Redesigning a minibinder against a Paeniglutamicibacter MarR family regulator

The target is a DNA-binding MarR family transcriptional regulator from Paeniglutamicibacter: MEISRVAQQADPATGGVDAMSELRNAVVESRRLVQQVLPVLRASELSLEEWLILDVLAVSEGLSMNEIGTATRASNATLSRHVDALVGRSLAYREVAFDDRRKLVVFLSPRGRALFDSITHNLLTLADSTA

The starting design is a minibinder of 79 residues: SRDRRRAVADFIRELLRRFDDDNLRRLARSGLFRFQAYLFLKTGSSFVLSLVRDGRFHTYRFSRDGSRYRITYTVTDAQ

Modelled complex:
């Protein structure tokens, strides 16, 4: 396997006909991904939204509610409810930021990390069995 | 299967060996990333993932360029 890296600045302008084909492909691939992931999440009693929150917390050292919303593209109306559900299951927890007592930061708990790792293992195992 | 998990782990190990990139190292801990990396290795279908750090999106696109894999990196404000 050979890997190469190309560093480039983002350019929002793209070509016409190829842009529409790229959009359709992205939508179709997203639907396929969700269909593959949902059974594993259901077995762990997690919604897609909850799993995405755990996933972004797993790669970060705590995130504010605004940052979680941005990273997951979740609506503000539902984000608080999903984080509350994770906190209620002890999968995540909130702390006041060290440098700003008015800022709440959400962290992945040890129990949340364990569940997250189990889901990742199951996703990769399931993907192999459907090949 | 052990073979598939090993293939993803080997891909990630080689990726991090070639790119001394802390954000990419963090992203490699994502279950979504690992699952999409598996699909990428199996089918060649490109994928994009981002992480939020210091108020910015760090976005990585993985695609096939002929017989090679291509990784592009962009940074945008997360606001």
């Amino acid at each position: 396997m050979e890997i190469s890296r190309v560093a480039q600045q983002a350019d929002p302008a793209t070509g016409g006909v190829d842009a529409m084909s790229e959009l359709r492909n992205a939508v179709v691939e997203s639907r396929r991904l969700v269909q593959q992931v949902l059974p594993v999440l259901r077995a762990s009693e997690l919604s897609l939204e909850e799993w995405l929150i755990l996933d972004v917390l797993a790669v970060s050292e705590g995130l504010s509610m605004n940052e979680i919303g941005t990273a997951t593209r979740a609506s503000n109306a539902t984000l608080s409810r999903h984080v509350d559900a994770l906190v209620g299951r002890s999968l995540a927890y909130r702390e006041v930021a060290f440098d700003d007592r008015r800022k709440l930061v959400v962290f992945l708990s040890p129990r949340g990390r364990a569940l997250f790792d189990s889901i990742t293992h199951n996703l990769l195992t399931l993907a192999d069995s459907t090949a | 299967s052990r073979d598939r998990r090993r293939a993803v782990a080997d891909f990630i190990r080689e990726l991090l060996r070639r790119f001394d990139d802390d954000n990419l190292r963090r992203l490699a801990r994502s279950g979504l990333f690992r699952f999409q990396a598996y699909l990428f290795l199996k089918t060649g279908s490109s994928f994009v993932l981002s992480l939020v750090r210091d108020g910015r999106f760090h976005t990585y696109r993985f695609s096939r360029d002929g017989s090679r894999y291509r990784i592009t990196y962009t940074v945008t404000d997360a606001q």

The site has two parts. The target's helices present hydrophobic residues, including Leu33, Trp51 and Leu123, alongside the acidic Glu29, Asp55 and Asp128, and the binder lays its third helix against them. Near the target's N-terminus, Glu2 to Val6 form a strand that pairs with the binder's third strand.

Every structure and binding effect described here comes from computation, not experiment. Each variant carries one substitution in the binder and is compared with the incumbent, the best design up to that point.

Is the Glu14Val variant predicted to be the better binder? No, it is predicted to be comparable. Position 14, in the binder's first helix, only grazes target Ile3, whether it holds an acid or a small hydrophobic group. Binder Tyr38 gains contact with target Leu124, but the starting design remains the incumbent.

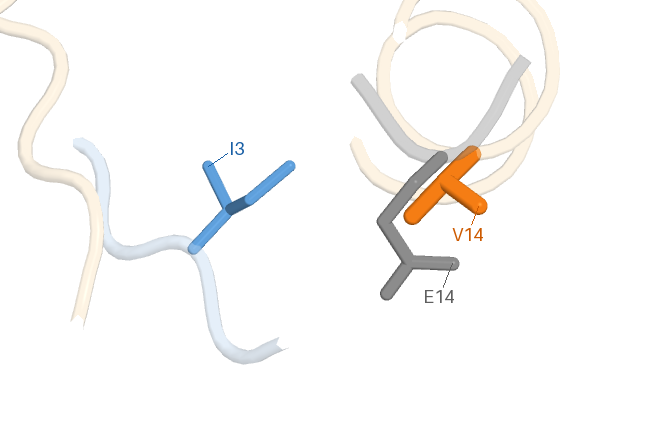
Glu14Val beside target Ile3, with the old side chain in gray, the new one in orange and target residues in blue. Each close-up shows one of several predicted models, with close polar atoms joined by dashes; some don't hold up in repeat predictions, and the text doesn't count them.

Would one expect Lys42Ser to weaken binding? No, comparable binding is expected. Lys42, in the third helix, rests against target Ala131, whereas the short serine makes no lasting contact. Binder Arg26 and Thr74 pick up target Val59 and Gln8, which may offset the loss. The lysine stays.

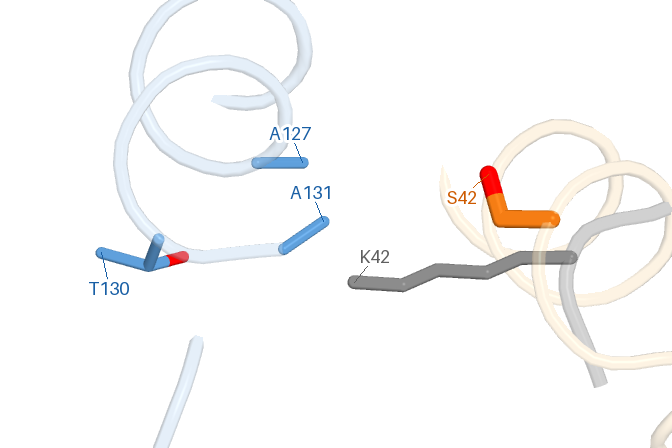
Lys42Ser with target Ala127, Thr130 and Ala131.

Does Ile71Asn strengthen binding? No, predicted binding stays about the same, and the substitution is set aside. In the third strand, isoleucine lies against target Ile3, while asparagine instead meets target Arg5 and hydrogen-bonds to it. Both keep the backbone hydrogen bonds to target Ser4 and Val6, suggesting that strand pairing matters more here than the side chain.

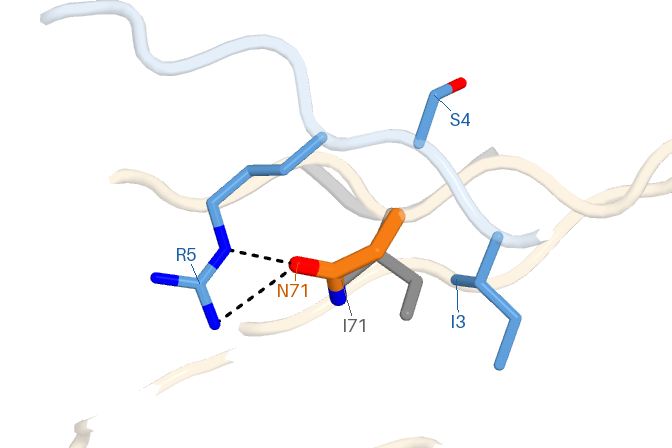
Ile71Asn with target Ile3, Ser4 and Arg5.

Does Thr74His damage binding? It does not; modelled binding is stable. Farther along the same strand, threonine touches target Ala10, and histidine finds no regular partner. That small contact seems dispensable, but nothing is gained, so the incumbent stands.

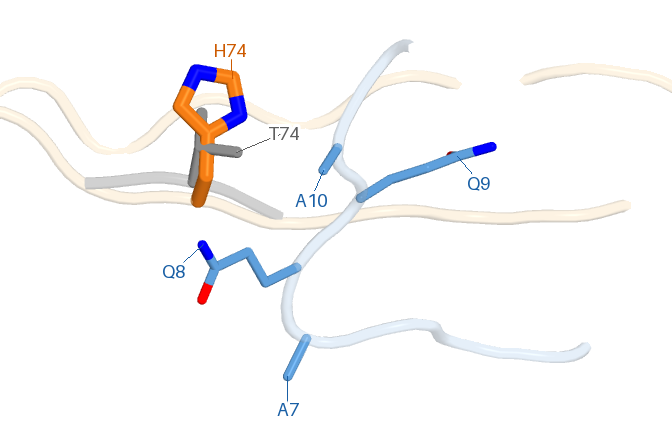
Thr74His near target Ala7 through Ala10.

Does the Phe19Val variant bind less or more avidly than the incumbent? About equally, by prediction. The ring of Phe19, in the first helix, covers target Ile3 and Arg5, and the smaller valine holds on to neither. Binder Val52 gains target Leu63, though whether this compensates is unclear. Phenylalanine is retained.

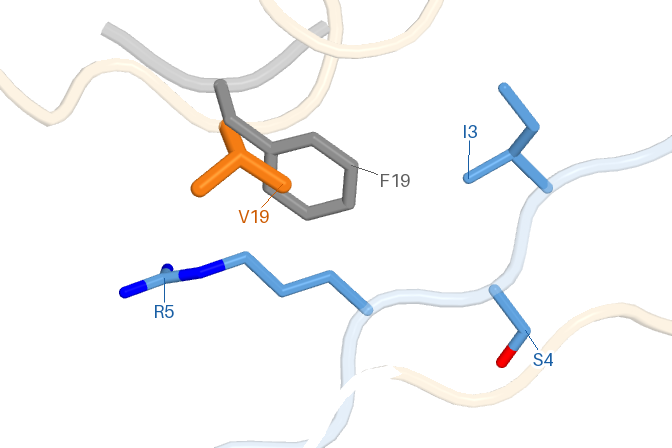
Phe19Val with target Ile3, Ser4 and Arg5.

Is Leu27Glu predicted to make a better binder? No, it is predicted to be worse and is dropped. Leu27, in the second helix, only brushes target Val59, yet with glutamate the complex cannot be modelled reliably. A negative charge may sit poorly near target Asp55, or the leucine may support the binder's own fold.

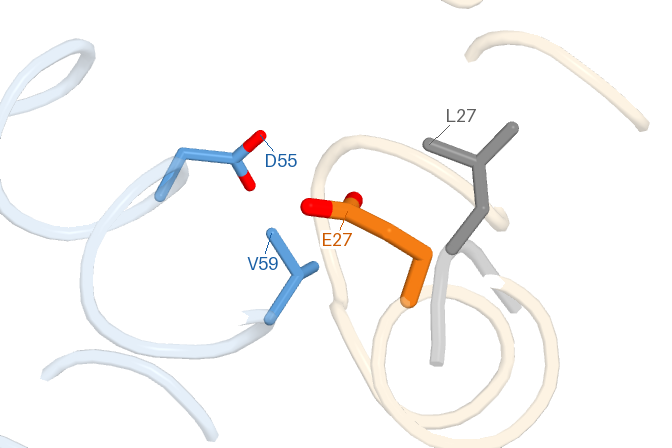
Leu27Glu laid onto the earlier design's pose, with target Asp55 and Val59.

Is the Gly31Leu variant expected to bind less well than the incumbent? Yes, it is predicted to bind more weakly, so glycine stays. Gly31 begins the third helix and hydrogen-bonds through its backbone to target Asp55. With leucine, the binder's placement becomes uncertain. A backbone that approaches the target so closely probably leaves little room for a side chain.

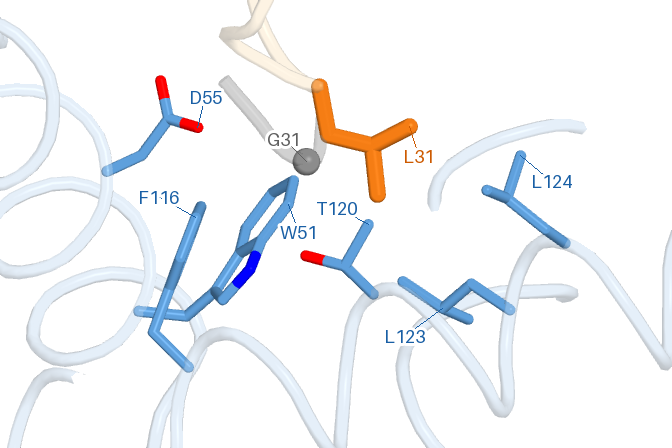
Gly31Leu among target Trp51, Asp55, Phe116, Thr120 and Leu123.

Does Ser45Arg strengthen binding? Yes, it is predicted to, and this variant becomes the incumbent. Serine, in the loop after the third helix, hardly reaches target Glu29, but the long, positive arginine forms a salt bridge with it. That pairing plausibly outweighs the like charge of nearby target Arg32. Binder Tyr38 and Val52 also gain contacts with target Asp128 and Thr70, respectively.

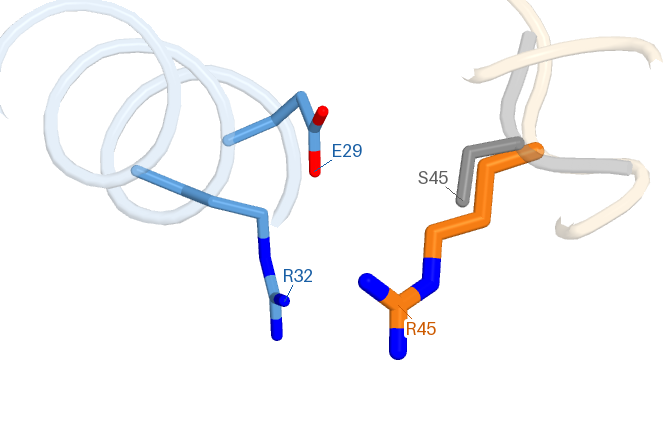
Ser45Arg with target Glu29 and Arg32.

Does Leu27Phe damage binding? It does; predicted binding suffers badly, and the variant is discarded. The leucine's light touch on target Val59 gives way to a complex with no dependable arrangement. Since both an acid and an aromatic ring do poorly, charge alone cannot explain this position. Leucine's shape may help seat the second helix, which its sparse target contact would not reveal.

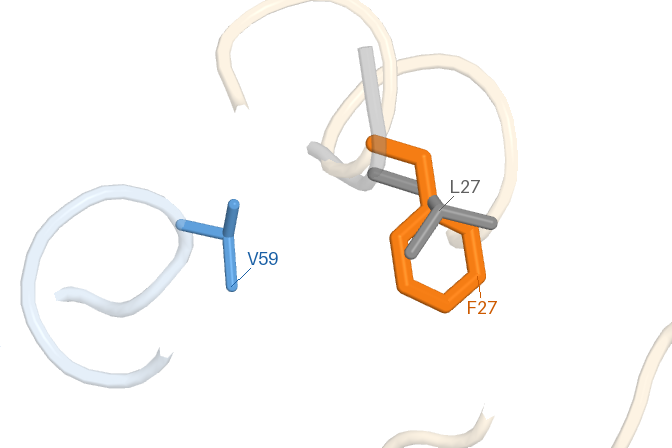
Leu27Phe beside target Val59.

Does the Leu32Asn variant bind less or more avidly? Far less avidly, according to the prediction, so it is rejected. Leu32, in the third helix, lies against target Trp51 while its backbone hydrogen-bonds to target Asp55. With asparagine, no trustworthy binding geometry emerges. A short polar amide is probably a poor replacement for a hydrocarbon against the tryptophan ring.

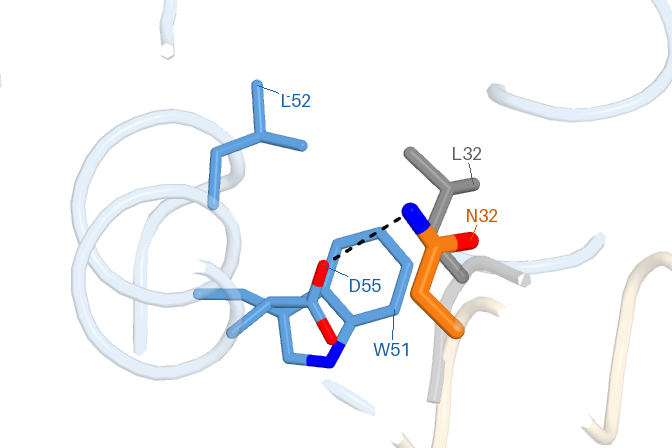
Leu32Asn with target Trp51, Leu52 and Asp55.

Is the Phe19Asn variant predicted to be the better binder? No, it is predicted to be comparable, and the incumbent holds. Phenylalanine here spans target Ile3, Ser4 and Arg5, while asparagine only skims Ile3. Binder Arg18 and Ile71 lose hydrogen bonds to the backbone of target Ile3 and Val6, respectively, and binder Tyr38 leaves target Asp128. As with valine, the ring appears to contribute less than its contacts suggest.

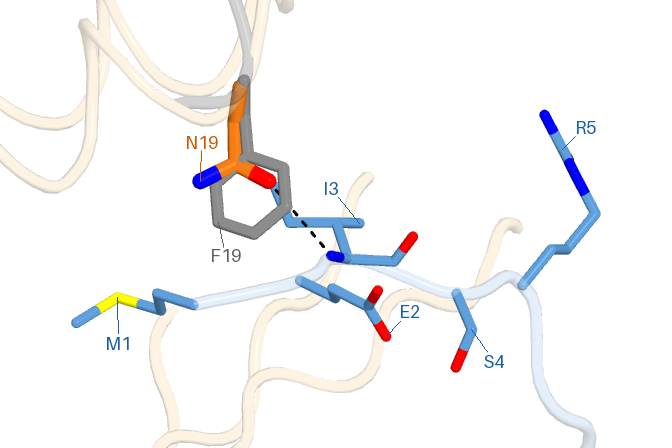
Phe19Asn alongside target Met1 through Arg5.

Would one expect Gly31Gln to weaken binding? Yes, the variant is predicted to bind much more weakly, and it is not kept. Glycine brings its backbone up to target Asp55, whereas glutamine leaves the docking in doubt. Polar glutamine and nonpolar leucine both do poorly, which points to side-chain bulk as the likely problem.

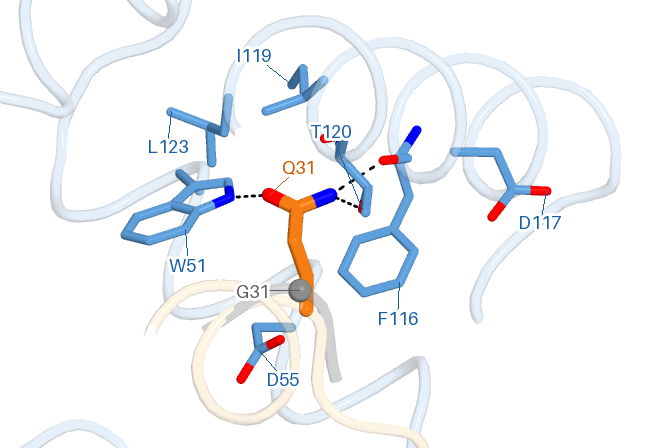
Gly31Gln among target Trp51, Asp55, Phe116, Thr120 and Leu123.

Does Gly31Leu strengthen binding now that the binder carries Arg45? No, predicted binding gets far weaker, and glycine is kept again. The close approach to target Asp55 is once more replaced by an uncertain placement. The added salt bridge evidently cannot make up for the presumed crowding.

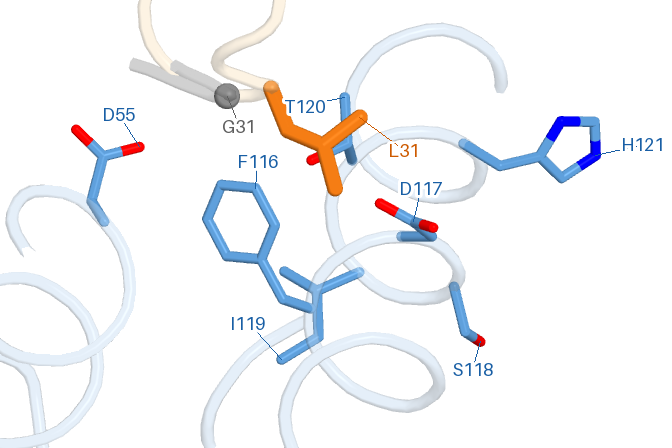
Gly31Leu laid onto the earlier design's pose, with target Asp55, Phe116 and Thr120.

Does Gln36Glu damage binding? It does; modelled binding suffers severely, so glutamine remains. Binder Gln36, in the third helix, leans on target Leu33, and the glutamate variant yields no credible complex. The two side chains are almost the same size, so the likely cost is placing a charge against a hydrophobic surface.

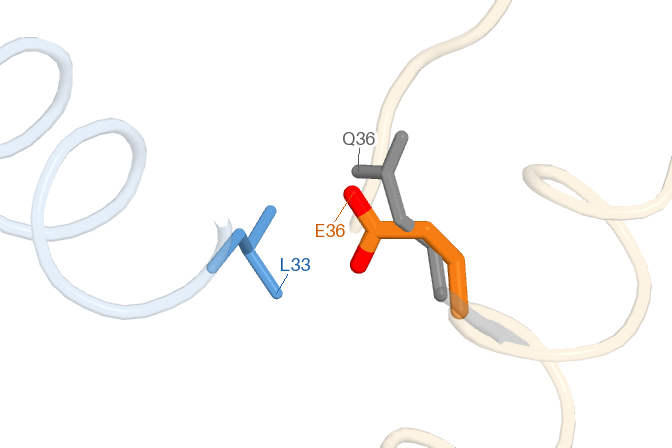
Gln36Glu beside target Leu33.

Does the Leu32Met variant bind less or more avidly? Less avidly, by prediction, and leucine stays. Methionine preserves both the contact with target Trp51 and the backbone hydrogen bond to target Asp55. Elsewhere the binder gains contacts with target Glu61, Asp128 and Ala131 and loses contacts with Thr70 and Leu124, which does not clearly explain the decline. Taken with the asparagine result, this suggests that leucine's branched shape matters as well as its hydrophobicity.

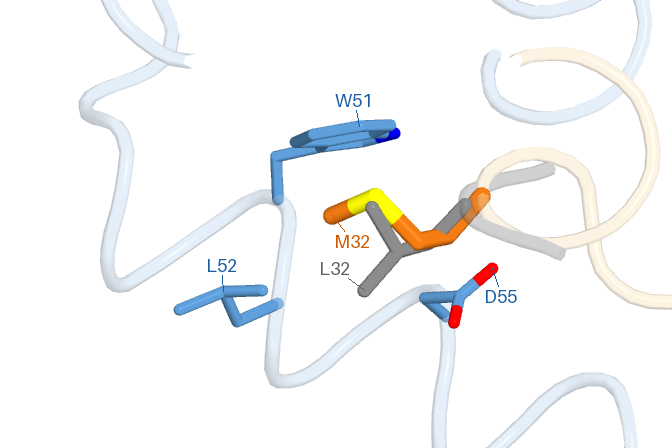
Leu32Met with target Trp51, Leu52 and Asp55.

Is Phe35Asp predicted to make a better binder? No, it is predicted to be far worse and is dropped. From the third helix, Phe35 nestles among target Leu33, Gln36, Val37, Leu123 and Ala127. With aspartate, the binder cannot be placed with any assurance. The substitution probably both empties a largely hydrophobic pocket and puts a charge in it.

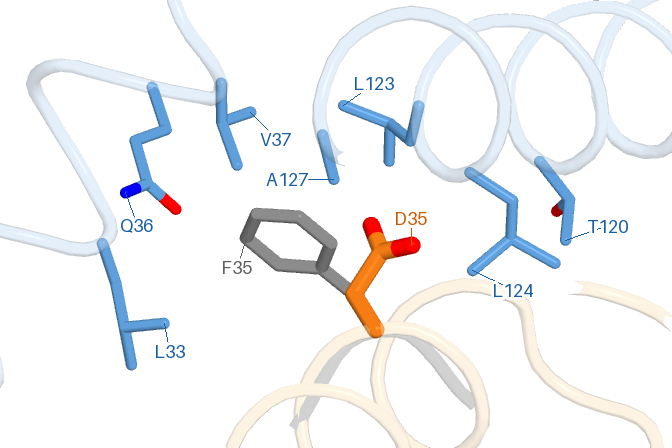
Phe35Asp laid onto the earlier design's pose, with target Leu33, Gln36, Val37, Leu123 and Ala127.

Is the Leu49Gly variant expected to bind less well than the incumbent? No, it is predicted to bind far better, and this variant, which keeps Arg45, becomes the incumbent. Neither residue at this position in the first strand has a lasting target contact. Binder Ser1, Arg45 and Thr74 gain packing against target Thr125, Glu29 and Ala10, respectively, while binder Tyr38 loses target Asp128. These shifts do not readily explain so large a gain. Removing the side chain may let the binder settle differently.

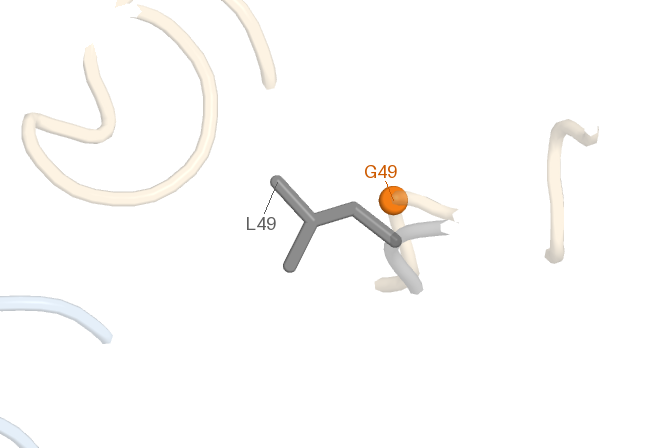
Leu49Gly, with no target residue close enough to be drawn.

Does Phe57Arg strengthen binding? Yes, it is predicted to, and it joins Arg45 and Gly49 in the new incumbent. In the second strand, phenylalanine rests on target Thr70, whereas arginine hydrogen-bonds to that residue's backbone. This polar link may suit the spot better than a ring, despite the positive target Arg73 nearby. Binder Tyr73 also gains target Arg5, while binder Thr74 loses target Ala10.

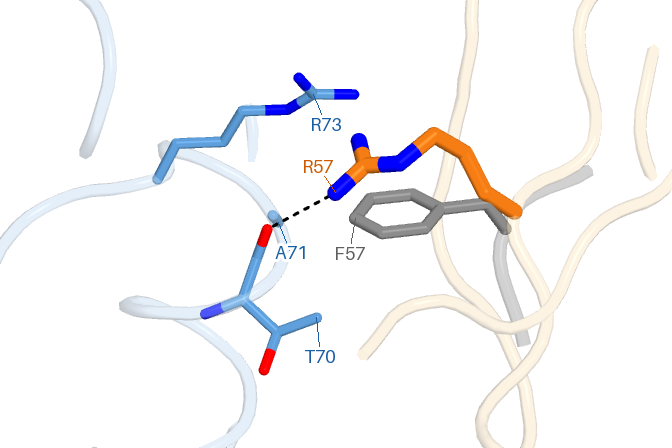
Phe57Arg with target Thr70, Ala71 and Arg73.

Does Arg34Gln damage binding? It does not; computed binding is stable. In the incumbent's third helix, Arg34 only grazes target Thr120 and Leu124, while glutamine sits more snugly against Thr120. The positive charge seems unnecessary, but the exchange offers no advantage and is not adopted.

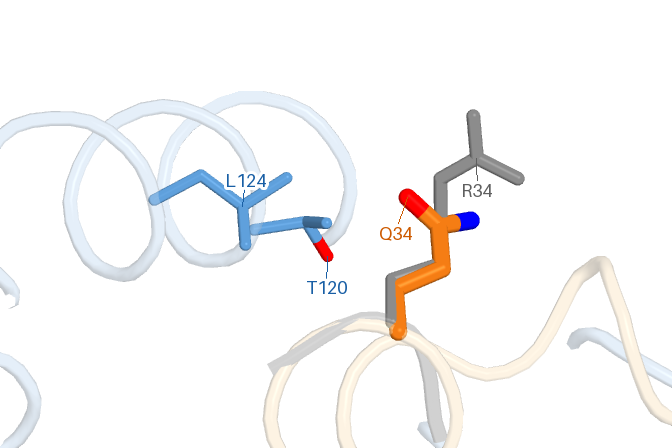
Arg34Gln with target Thr120 and Leu124.

The best design overall carries Ser45Arg, Leu49Gly and Phe57Arg. It is predicted to bind far better than the start, with a confidently modelled interface: SRDRRRAVADFIRELLRRFDDDNLRRLARSGLFRFQAYLFLKTGRSFVGSLVRDGRRHTYRFSRDGSRYRITYTVTDAQ

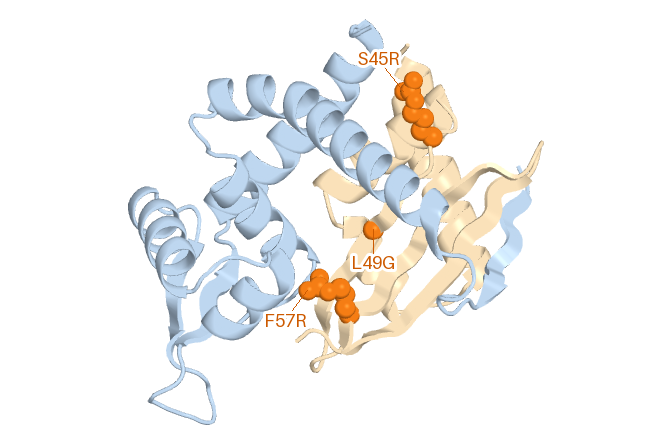
The final complex, with the target in pale blue, the binder in pale orange and the side chains that differ from the start as orange spheres.

The predictions favor a binder anchored by its third helix. They call for glycine at position 31, letting the backbone approach target Asp55, and leucine at 32, against target Trp51. They also favor phenylalanine at 35, in the pocket lined by target Leu33, Val37 and Leu123, and neutral glutamine at 36, against target Leu33. Leucine at 27 is worth keeping despite its slight contact.

Around this core, the predictions favor arginine at 57, reaching the backbone of target Thr70, and glycine at 49, probably for indirect reasons. They also favor arginine at 45, although its salt bridge to target Glu29 is not evident in the final model. Backbone pairing with the target's N-terminal strand persists, and binder positions 14, 19, 34, 42, 71 and 74 tolerate the substitutions tried. What the predictions warn against is bulk at 31, asparagine or even methionine at 32, an acid at 27, 35 or 36, and an aromatic ring at 27.